Mutational analysis of a two-helix minibinder against an XRE family transcriptional regulator from Roseburia

The target was an XRE family transcriptional regulator from the gut bacterium Roseburia, and the sequence used may represent one domain of it. Regulators of this family typically bind DNA through a helix-turn-helix fold. Poses, contacts and binding outcomes in this account were all computed by structure prediction; none was measured.

Target sequence: MIGEALMSSMLLGERITNLMELQNTSKKQVCESLHIHPSTFSGYLSGKRQPSYDILMRMAAYFNTTCDYLLGYTPPQNSMPDLSDDAVAILQACGNLSPEGQDILKDEIKLILHHYQKQPK

The starting design was a minibinder of 67 residues, built as two long helices joined by a loop.

Starting binder sequence: SPEERRRNRAEIRRHLASYEERIERDIAGVRARPDLSPEEKERRIAAYREVLAEFQRFVKRALELLQ

Predicted complex (target, then binder):
Amino acid sequence: MIGEALMSSMLLGERITNLMELQNTSKKQVCESLHIHPSTFSGYLSGKRQPSYDILMRMAAYFNTTCDYLLGYTPPQNSMPDLSDDAVAILQACGNLSPEGQDILKDEIKLILHHYQKQPK
Amino acid sequence: SPEERRRNRAEIRRHLASYEERIERDIAGVRARPDLSPEEKERRIAAYREVLAEFQRFVKRALELLQ
Repeated sequence: MIGEALMSSMLLGERITNLMELQNTSKKQVCESLHIHPSTFSGYLSGKRQPSYDILMRMAAYFNTTCDYLLGYTPPQNSMPDLSDDAVAILQACGNLSPEGQDILKDEIKLILHHYQKQPK
Repeated sequence: SPEERRRNRAEIRRHLASYEERIERDIAGVRARPDLSPEEKERRIAAYREVLAEFQRFVKRALELLQ
């Protein structure tokens, strides 16, 4: 529990540091642009401090990214969109097809769902 | 009945539109990732488009079977 919270805090600092490197910006430039005291910003980078929602949104805007990326938030149970809901609804609309027709469609949608699940993170 | 078939085809087209919208959102999410190289972005976007094309083919087949 404590280890997971610490890892999440370190993730934010790592992502901010990586963005600074990618965009060739210094800690000084970020602090001046966002009006953040350097010691406070260092706390964010080290994971000793958590930014407020306002600061998080301003950092996301500054680095041209999202709060979800900075926080490491992905839908943890399903990184897929609701493909199965749309596929099930379509299969239900085709419920009057012959068993062979229904099997054809079920096989096709299974292949699509497996293909989609294998996409890189 | 013919009316039932028309209603079902319209429903299928609505779900196709919903799926297309979700894929475009996923693609936009990839484009917004500053940690991904342009090559990795291109690869992921191409994969999403391939899946979209497969789903569009599935929908076309379903609509043809319901004619």

Its helices were rich in arginine and glutamate, with hydrophobic residues spaced between them, a pattern that usually gives each helix one greasy face and one charged face. How the design sat on the target was uncertain: the prediction did not settle on a placement that could be trusted, so no contact could be assigned to any of its side chains with confidence. Each mutant below was made from the best design available at that point, called the incumbent, and was compared with it.

The first mutant carried two mutations in the second helix of the binder, F55M and A62W. It was less likely to bind than the incumbent, by the model, and the starting design was kept. One mutation exchanged an aromatic ring for a flexible thioether chain, and the other put a large indole in place of a methyl group. Neither the old nor the new side chains had a reliable placement, so the contacts did not explain the result, and the two changes could not be separated.

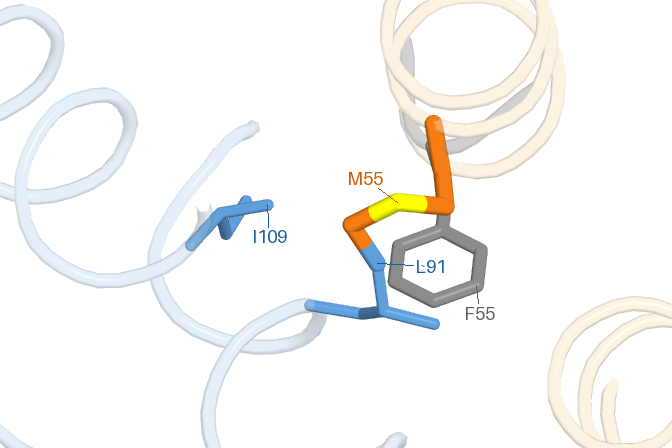
Close-up of F55M, with the old side chain in gray, the new one in orange and target residues Leu91 and Ile109 in blue. In every panel, a dashed line is a polar contact in that particular model; the text counts only contacts that most of the models share.

R57N, also in the second helix, replaced a long, positively charged side chain with a short, neutral, polar one. Predicted binding was essentially unchanged, and the mutation was not carried forward. With no dependable pose before or after, nothing could be said about what Arg57 or Asn57 touched. The result suggested only that the charge at this position was not critical to the prediction.

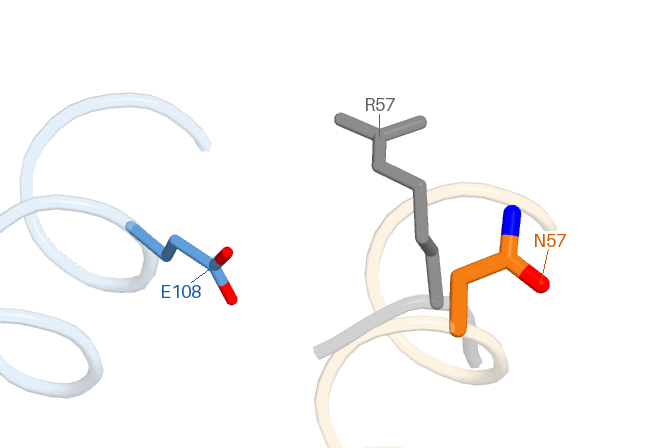
Close-up of R57N, with target residue Glu108 drawn.

The next mutation, N8Y, lay near the start of the first helix, where a small polar amide gave way to a large aromatic phenol. The mutant came out behind in the prediction, and Asn8 was retained. The greater bulk of tyrosine may have been unwelcome, but neither version had a placement firm enough to test that idea.

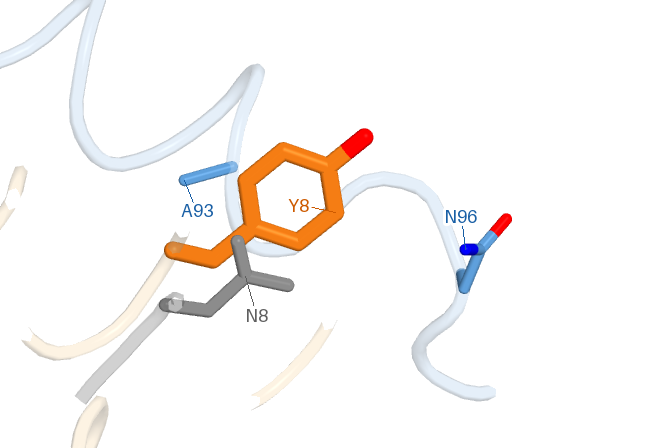
Close-up of N8Y, with target residues Ala93 and Asn96 drawn.

One turn further along the same helix, I12V shortened a hydrophobic side chain by a single methylene group. The model saw no real difference between mutant and incumbent, so Ile12 stayed. The two side chains are alike in shape and greasiness, which fits a neutral result, although neither had contacts that could be relied on.

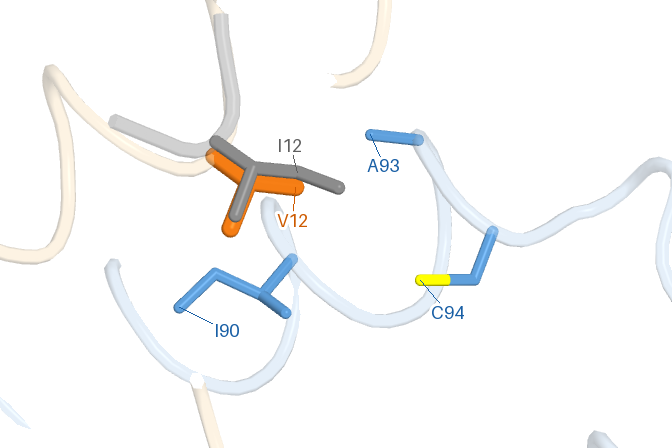
Close-up of I12V, with target residues Ile90, Ala93 and Cys94 drawn.

E11I changed the neighboring residue from a negatively charged side chain to a branched hydrophobic one. This mutant was more likely to bind, by the model, and became the new incumbent. Glu11 had no trustworthy placement, whereas Ile11 made light contact with Ala89 and Ala93 of the target. An uncharged, greasy side chain probably suited these small nonpolar residues better than a carboxylate, though the contact was slight.

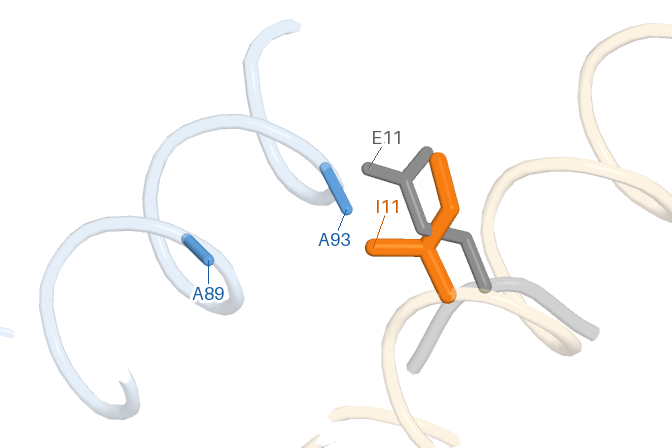
Close-up of E11I, with target residues Ala89 and Ala93 drawn.

With Ile11 in place, a double mutant combined V59N and R61E in the second helix. Its predicted binding was greatly reduced, and the incumbent was kept. Before the change, Val59 grazed the target's Ile90, while Arg61 lay against Leu105 and formed a salt bridge with Glu108. Neither new side chain had a reliable placement. One mutation took a polar group to a hydrophobic spot and the other reversed a charge facing an acidic residue; either could have done harm, and the pair alone could not show how much each contributed.

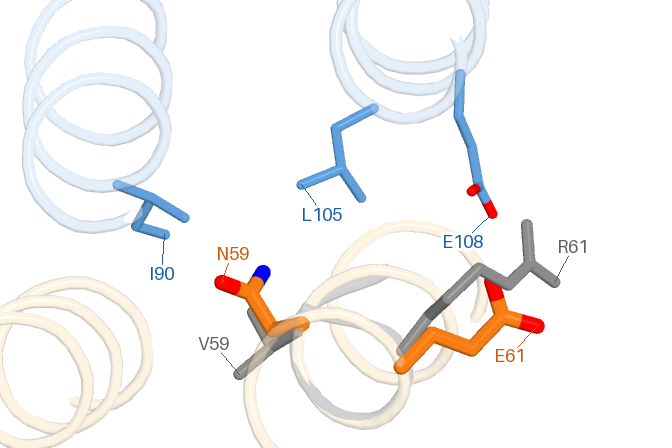
Close-up of V59N and R61E, with target residues Ile90, Leu105 and Glu108 drawn.

R25G was made toward the end of the first helix, removing a whole charged side chain. Predicted binding was about the same, and Arg25 was retained. Arg25 had made no lasting contact with the target, and Gly25 made none either, so little was lost at the interface. Elsewhere in the binder, Arg33 and Asp35 came to rest against the target's Tyr69, but these additions brought no visible gain.

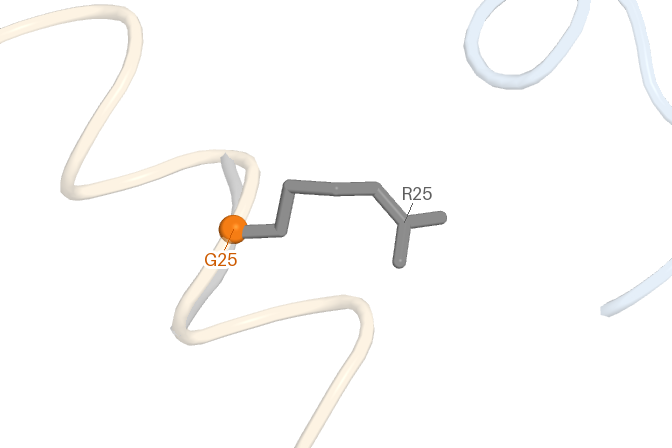
Close-up of R25G, with no target residue close enough to be drawn.

R61E was then made alone. The mutant came out behind the incumbent, which kept Arg61. The salt bridge to the target's Glu108 and the packing on Leu105 were no longer supported by a confident pose. Placing a negative charge where a positive one had faced Glu108 would be expected to cause repulsion. This showed that the charge reversal was harmful by itself in the prediction, while the part played by V59N in the double mutant was still not isolated.

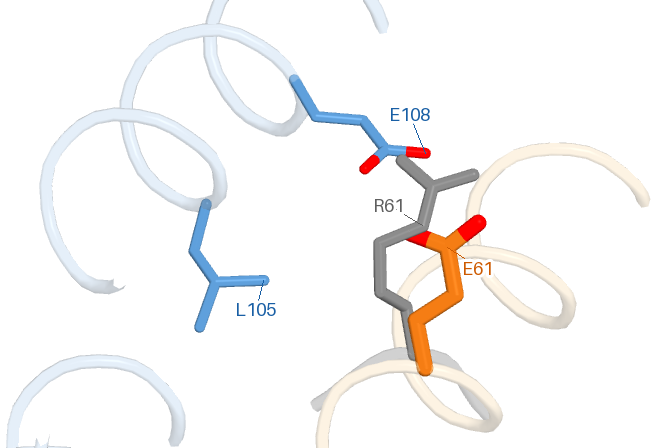
Close-up of R61E, with target residues Leu105 and Glu108 drawn.

Near the end of the second helix, L66H exchanged an aliphatic side chain for a polar imidazole. Predicted binding was reduced, and the mutation was dropped. Leu66 had packed against Cys94 of the target, and His66 had no dependable placement there. A likely reason is that histidine, being more polar, was a poorer partner for this mostly nonpolar patch.

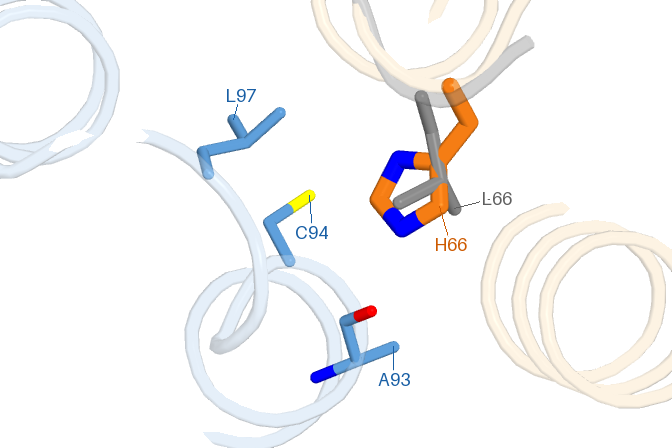
Close-up of L66H, with target residues Ala93, Cys94 and Leu97 drawn.

H15Y altered the middle of the first helix, replacing an imidazole with a larger phenol. The mutant was less likely to bind, by the model, so His15 stayed. In the incumbent, His15 hydrogen-bonded to the target's Asp86 and packed on Asp86, Ala89 and Ile90, joining a polar contact to a nonpolar one. Tyr15 had no settled pose. Since tyrosine can also form hydrogen bonds, its extra size may have been the difficulty.

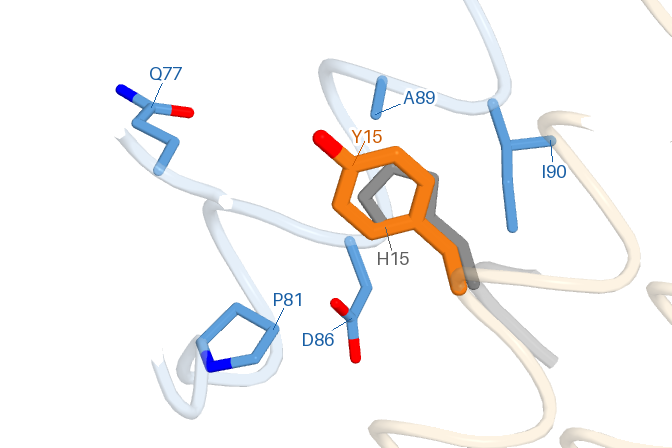
Close-up of H15Y, with target residues Gln77, Pro81, Asp86, Ala89 and Ile90 drawn.

At position 61, R61V replaced the arginine with a short, neutral, hydrophobic side chain. This mutant too fell behind in the prediction, and Arg61 was kept. Valine might have been expected to tolerate the target's Leu105, but it could not form the salt bridge with Glu108, and it had no reliable placement. Glutamate and valine share the lack of a positive charge, which makes that charge the likeliest contribution of Arg61.

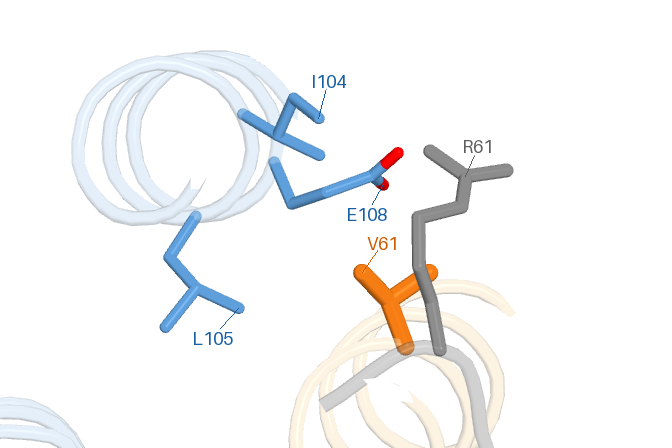
Close-up of R61V, with target residues Ile104, Leu105 and Glu108 drawn.

R25N placed a small polar amide at position 25. Predicted binding was level with the incumbent, and the mutation was not adopted. Neither Arg25 nor Asn25 held a steady contact with the target. Other contacts shifted in both directions: the binder's Ile11 packed on Ala93, Arg33 on Tyr69 and Ala47 on Gln119, while Ser18 lost its hydrogen bond to Asp86 and Val51 its packing on His115. These gains and losses may have offset one another.

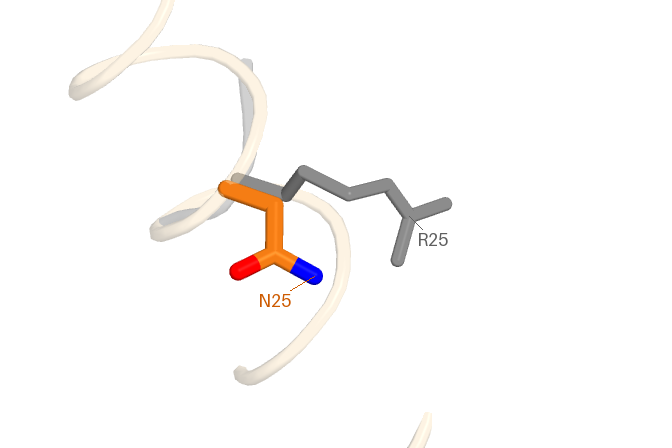
Close-up of R25N, with no target residue close enough to be drawn.

E21A, in the first helix, trimmed a charged side chain to a methyl group. It made no appreciable difference to predicted binding, and Glu21 was retained. Neither residue had a steady contact with the target, which is consistent with a position that mattered little to the interface.

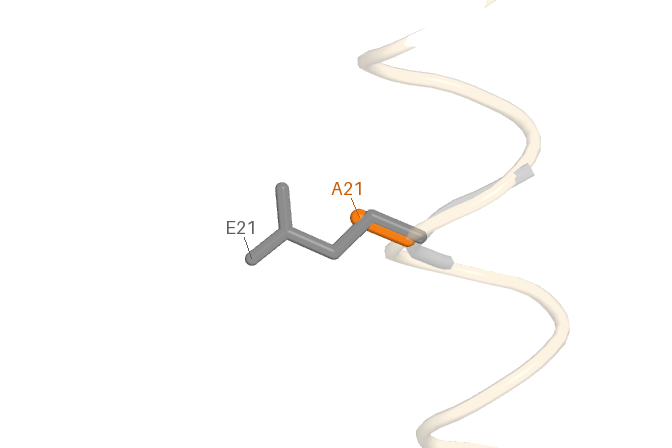
Close-up of E21A, with no target residue close enough to be drawn.

I12L kept the size and hydrophobicity of residue 12 but moved the branch point of its side chain. The mutant was predicted to bind about as well as the incumbent, which therefore stood. Ile12 had packed on the target's Ile90 and Ala93; Leu12 kept Ile90 and exchanged Ala93 for Cys94. In the second helix, Ala62 and Leu65 lost their packing on Leu105, without a clear cost in the outcome. As with valine earlier, another aliphatic residue appeared to serve here.

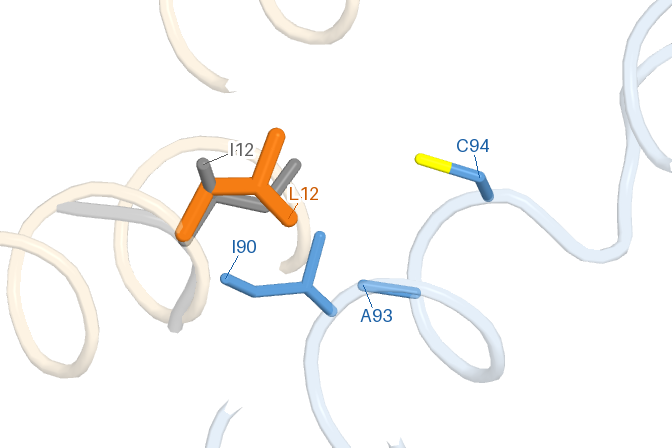
Close-up of I12L, with target residues Ile90, Ala93 and Cys94 drawn.

L65Q put a polar amide in place of an aliphatic side chain near the end of the second helix. Predicted binding was reduced, and Leu65 was kept. It had packed on Leu97 and Leu105 of the target, whereas Gln65 had no confident placement. Glutamine probably paid a price for bringing a polar group to a site lined by two leucines.

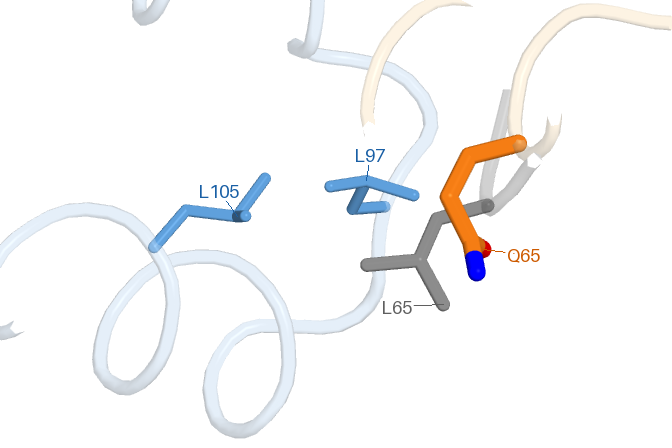
Close-up of L65Q, with target residues Leu97 and Leu105 drawn.

Y19L replaced an aromatic phenol in the first helix with a smaller aliphatic side chain. The mutant came out far ahead in the prediction and became the incumbent, now carrying both Ile11 and Leu19. Tyr19 had packed on the target's Leu83; Leu19 kept that contact and added one to Asp86. Around it, Ile11 packed on Ala93, Asp26 on Tyr116 and Phe55 on Leu113, while Phe55 and Phe58 left Ile90 and Ala62 left Leu105. The more compact side chain may have fitted better beside Leu83, but these mixed changes did not fully account for so large an effect.

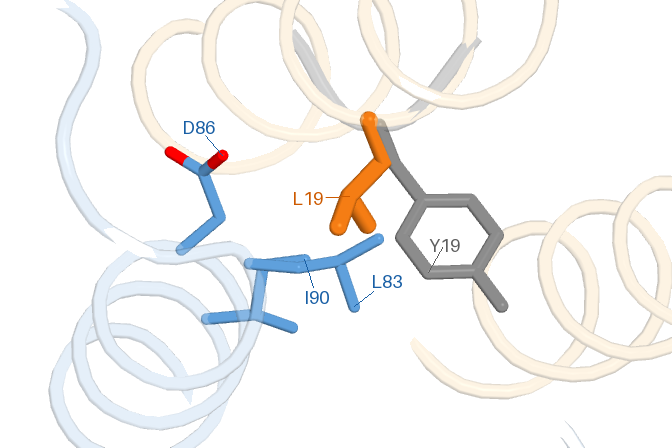
Close-up of Y19L, with target residues Leu83, Asp86 and Ile90 drawn.

V59F enlarged a small hydrophobic side chain in the second helix into an aromatic one. The mutant was less likely to bind, by the model, and Val59 was retained. This was so even though Phe59 packed on Ile90, which Val59 had only grazed. Tyr48 also gained a hydrogen bond to the backbone of Pro120, and Phe55 and Phe58 gained packing on Tyr116 and Ile90. Against this, the first helix lost the packing of Ile12 on Ile90 and of Leu19 on Asp86, and the hydrogen bond from Ser18 to Asp86. The added bulk may have cost more in the first helix than it earned in the second.

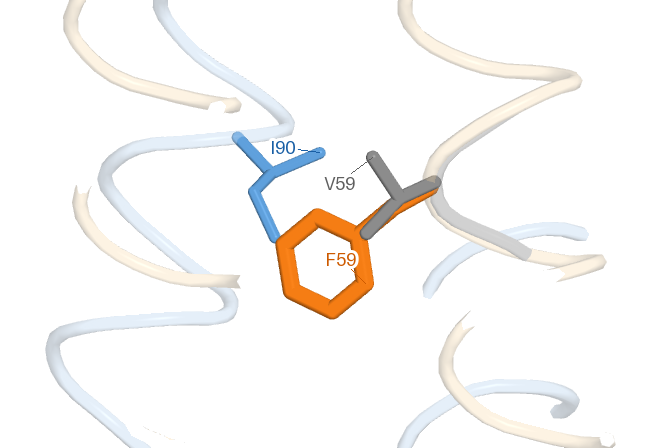
Close-up of V59F, with target residue Ile90 drawn.

A further double mutant joined R22K in the first helix to Y48K in the second. Its predicted binding was improved, and both mutations were carried forward. Arg22 had packed on Met80 and Leu83 and hydrogen-bonded to the backbone of Pro81; Lys22 packed on Pro81 and Leu83, hydrogen-bonded to the backbone of Asp82 and formed a salt bridge with Asp86. Tyr48 had packed on Tyr116 and Gln119, and Lys48 instead hydrogen-bonded to Gln119. Ile23 gained packing on Leu83, the backbone of Ala47 gained a hydrogen bond to Gln119, and Asp26 moved from Tyr116 to Pro81. The new salt bridge may have helped, but the two mutations were not tested apart.

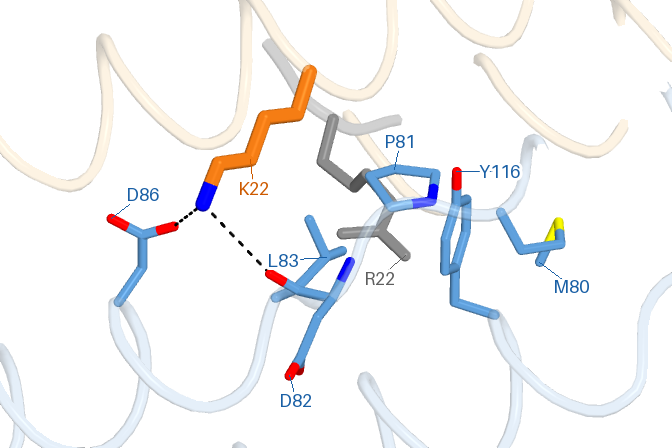
Close-up of R22K, with target residues Met80, Pro81, Asp82, Leu83, Asp86 and Tyr116 drawn.

This last mutant was the best design overall. It differed from the starting design by E11I, Y19L, R22K and Y48K.

Final binder sequence: SPEERRRNRAIIRRHLASLEEKIERDIAGVRARPDLSPEEKERRIAAKREVLAEFQRFVKRALELLQ

It was predicted to be far more likely to bind than the starting design, and its computed pose was confident. Both helices lay against the target. In the first, Asn8, Ile11 and Ile12 met Ala93, with Ile12 also on Ile90, while His15, Ser18, Leu19 and Lys22 gathered around Asp86. In the second, Phe55 and Phe58 packed among Ile109, Ile112 and their neighbors, Arg61 formed its salt bridge with Glu108, and Leu65 and Leu66 covered Leu97, with Leu66 also on Cys94. At the edge, Arg33 and Arg44 hydrogen-bonded to the backbone of Lys121.

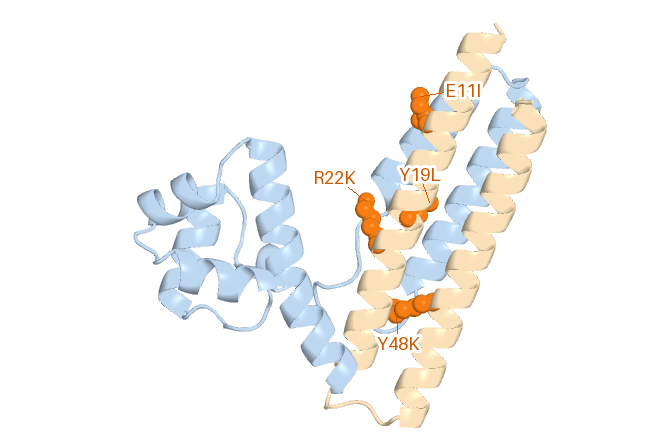
The whole final complex, with the target in pale blue, the binder in pale orange and the side chains that differ from the starting design as orange spheres.

Taken together, the predictions favored a binder that laid two mostly hydrophobic helix faces on this target and placed positive or hydrogen-bonding groups at its acidic residues. Along the first helix, position 11 favored isoleucine over glutamate beside Ala89 and Ala93, and position 12 accepted isoleucine, valine or leucine near Ile90. Position 19 strongly favored leucine over tyrosine next to Leu83. Position 15 favored histidine over tyrosine at Asp86, and position 8 favored asparagine over tyrosine, so added aromatic bulk was best avoided at these three sites.

Along the second helix, positions 65 and 66 called for leucine rather than polar substitutes, facing Leu97 and Cys94. Position 61 needed a positive charge opposite Glu108, since both glutamate and valine did worse there. Position 59 favored valine over phenylalanine; asparagine was tried there only alongside R61E, so its own effect remained unknown. Phe55 and Phe58 made broad hydrophobic contacts in the final pose and seemed worth keeping, but Phe55 was changed only together with Ala62, and Phe58 was never changed.

Lysine at positions 22 and 48 was favored as a pair, with the contribution of each unresolved. Positions 21 and 25 tolerated the changes tried and touched the target little, and position 57 tolerated asparagine, so these sites offered room for changes made for other reasons. What the predictions most consistently disfavored was a polar side chain in place of leucine on the hydrophobic surface, or the loss of positive charge opposite Glu108. Contact gains alone were a poor guide, as V59F showed: a larger side chain could pack well at its own position and still leave the predicted complex weaker as a whole.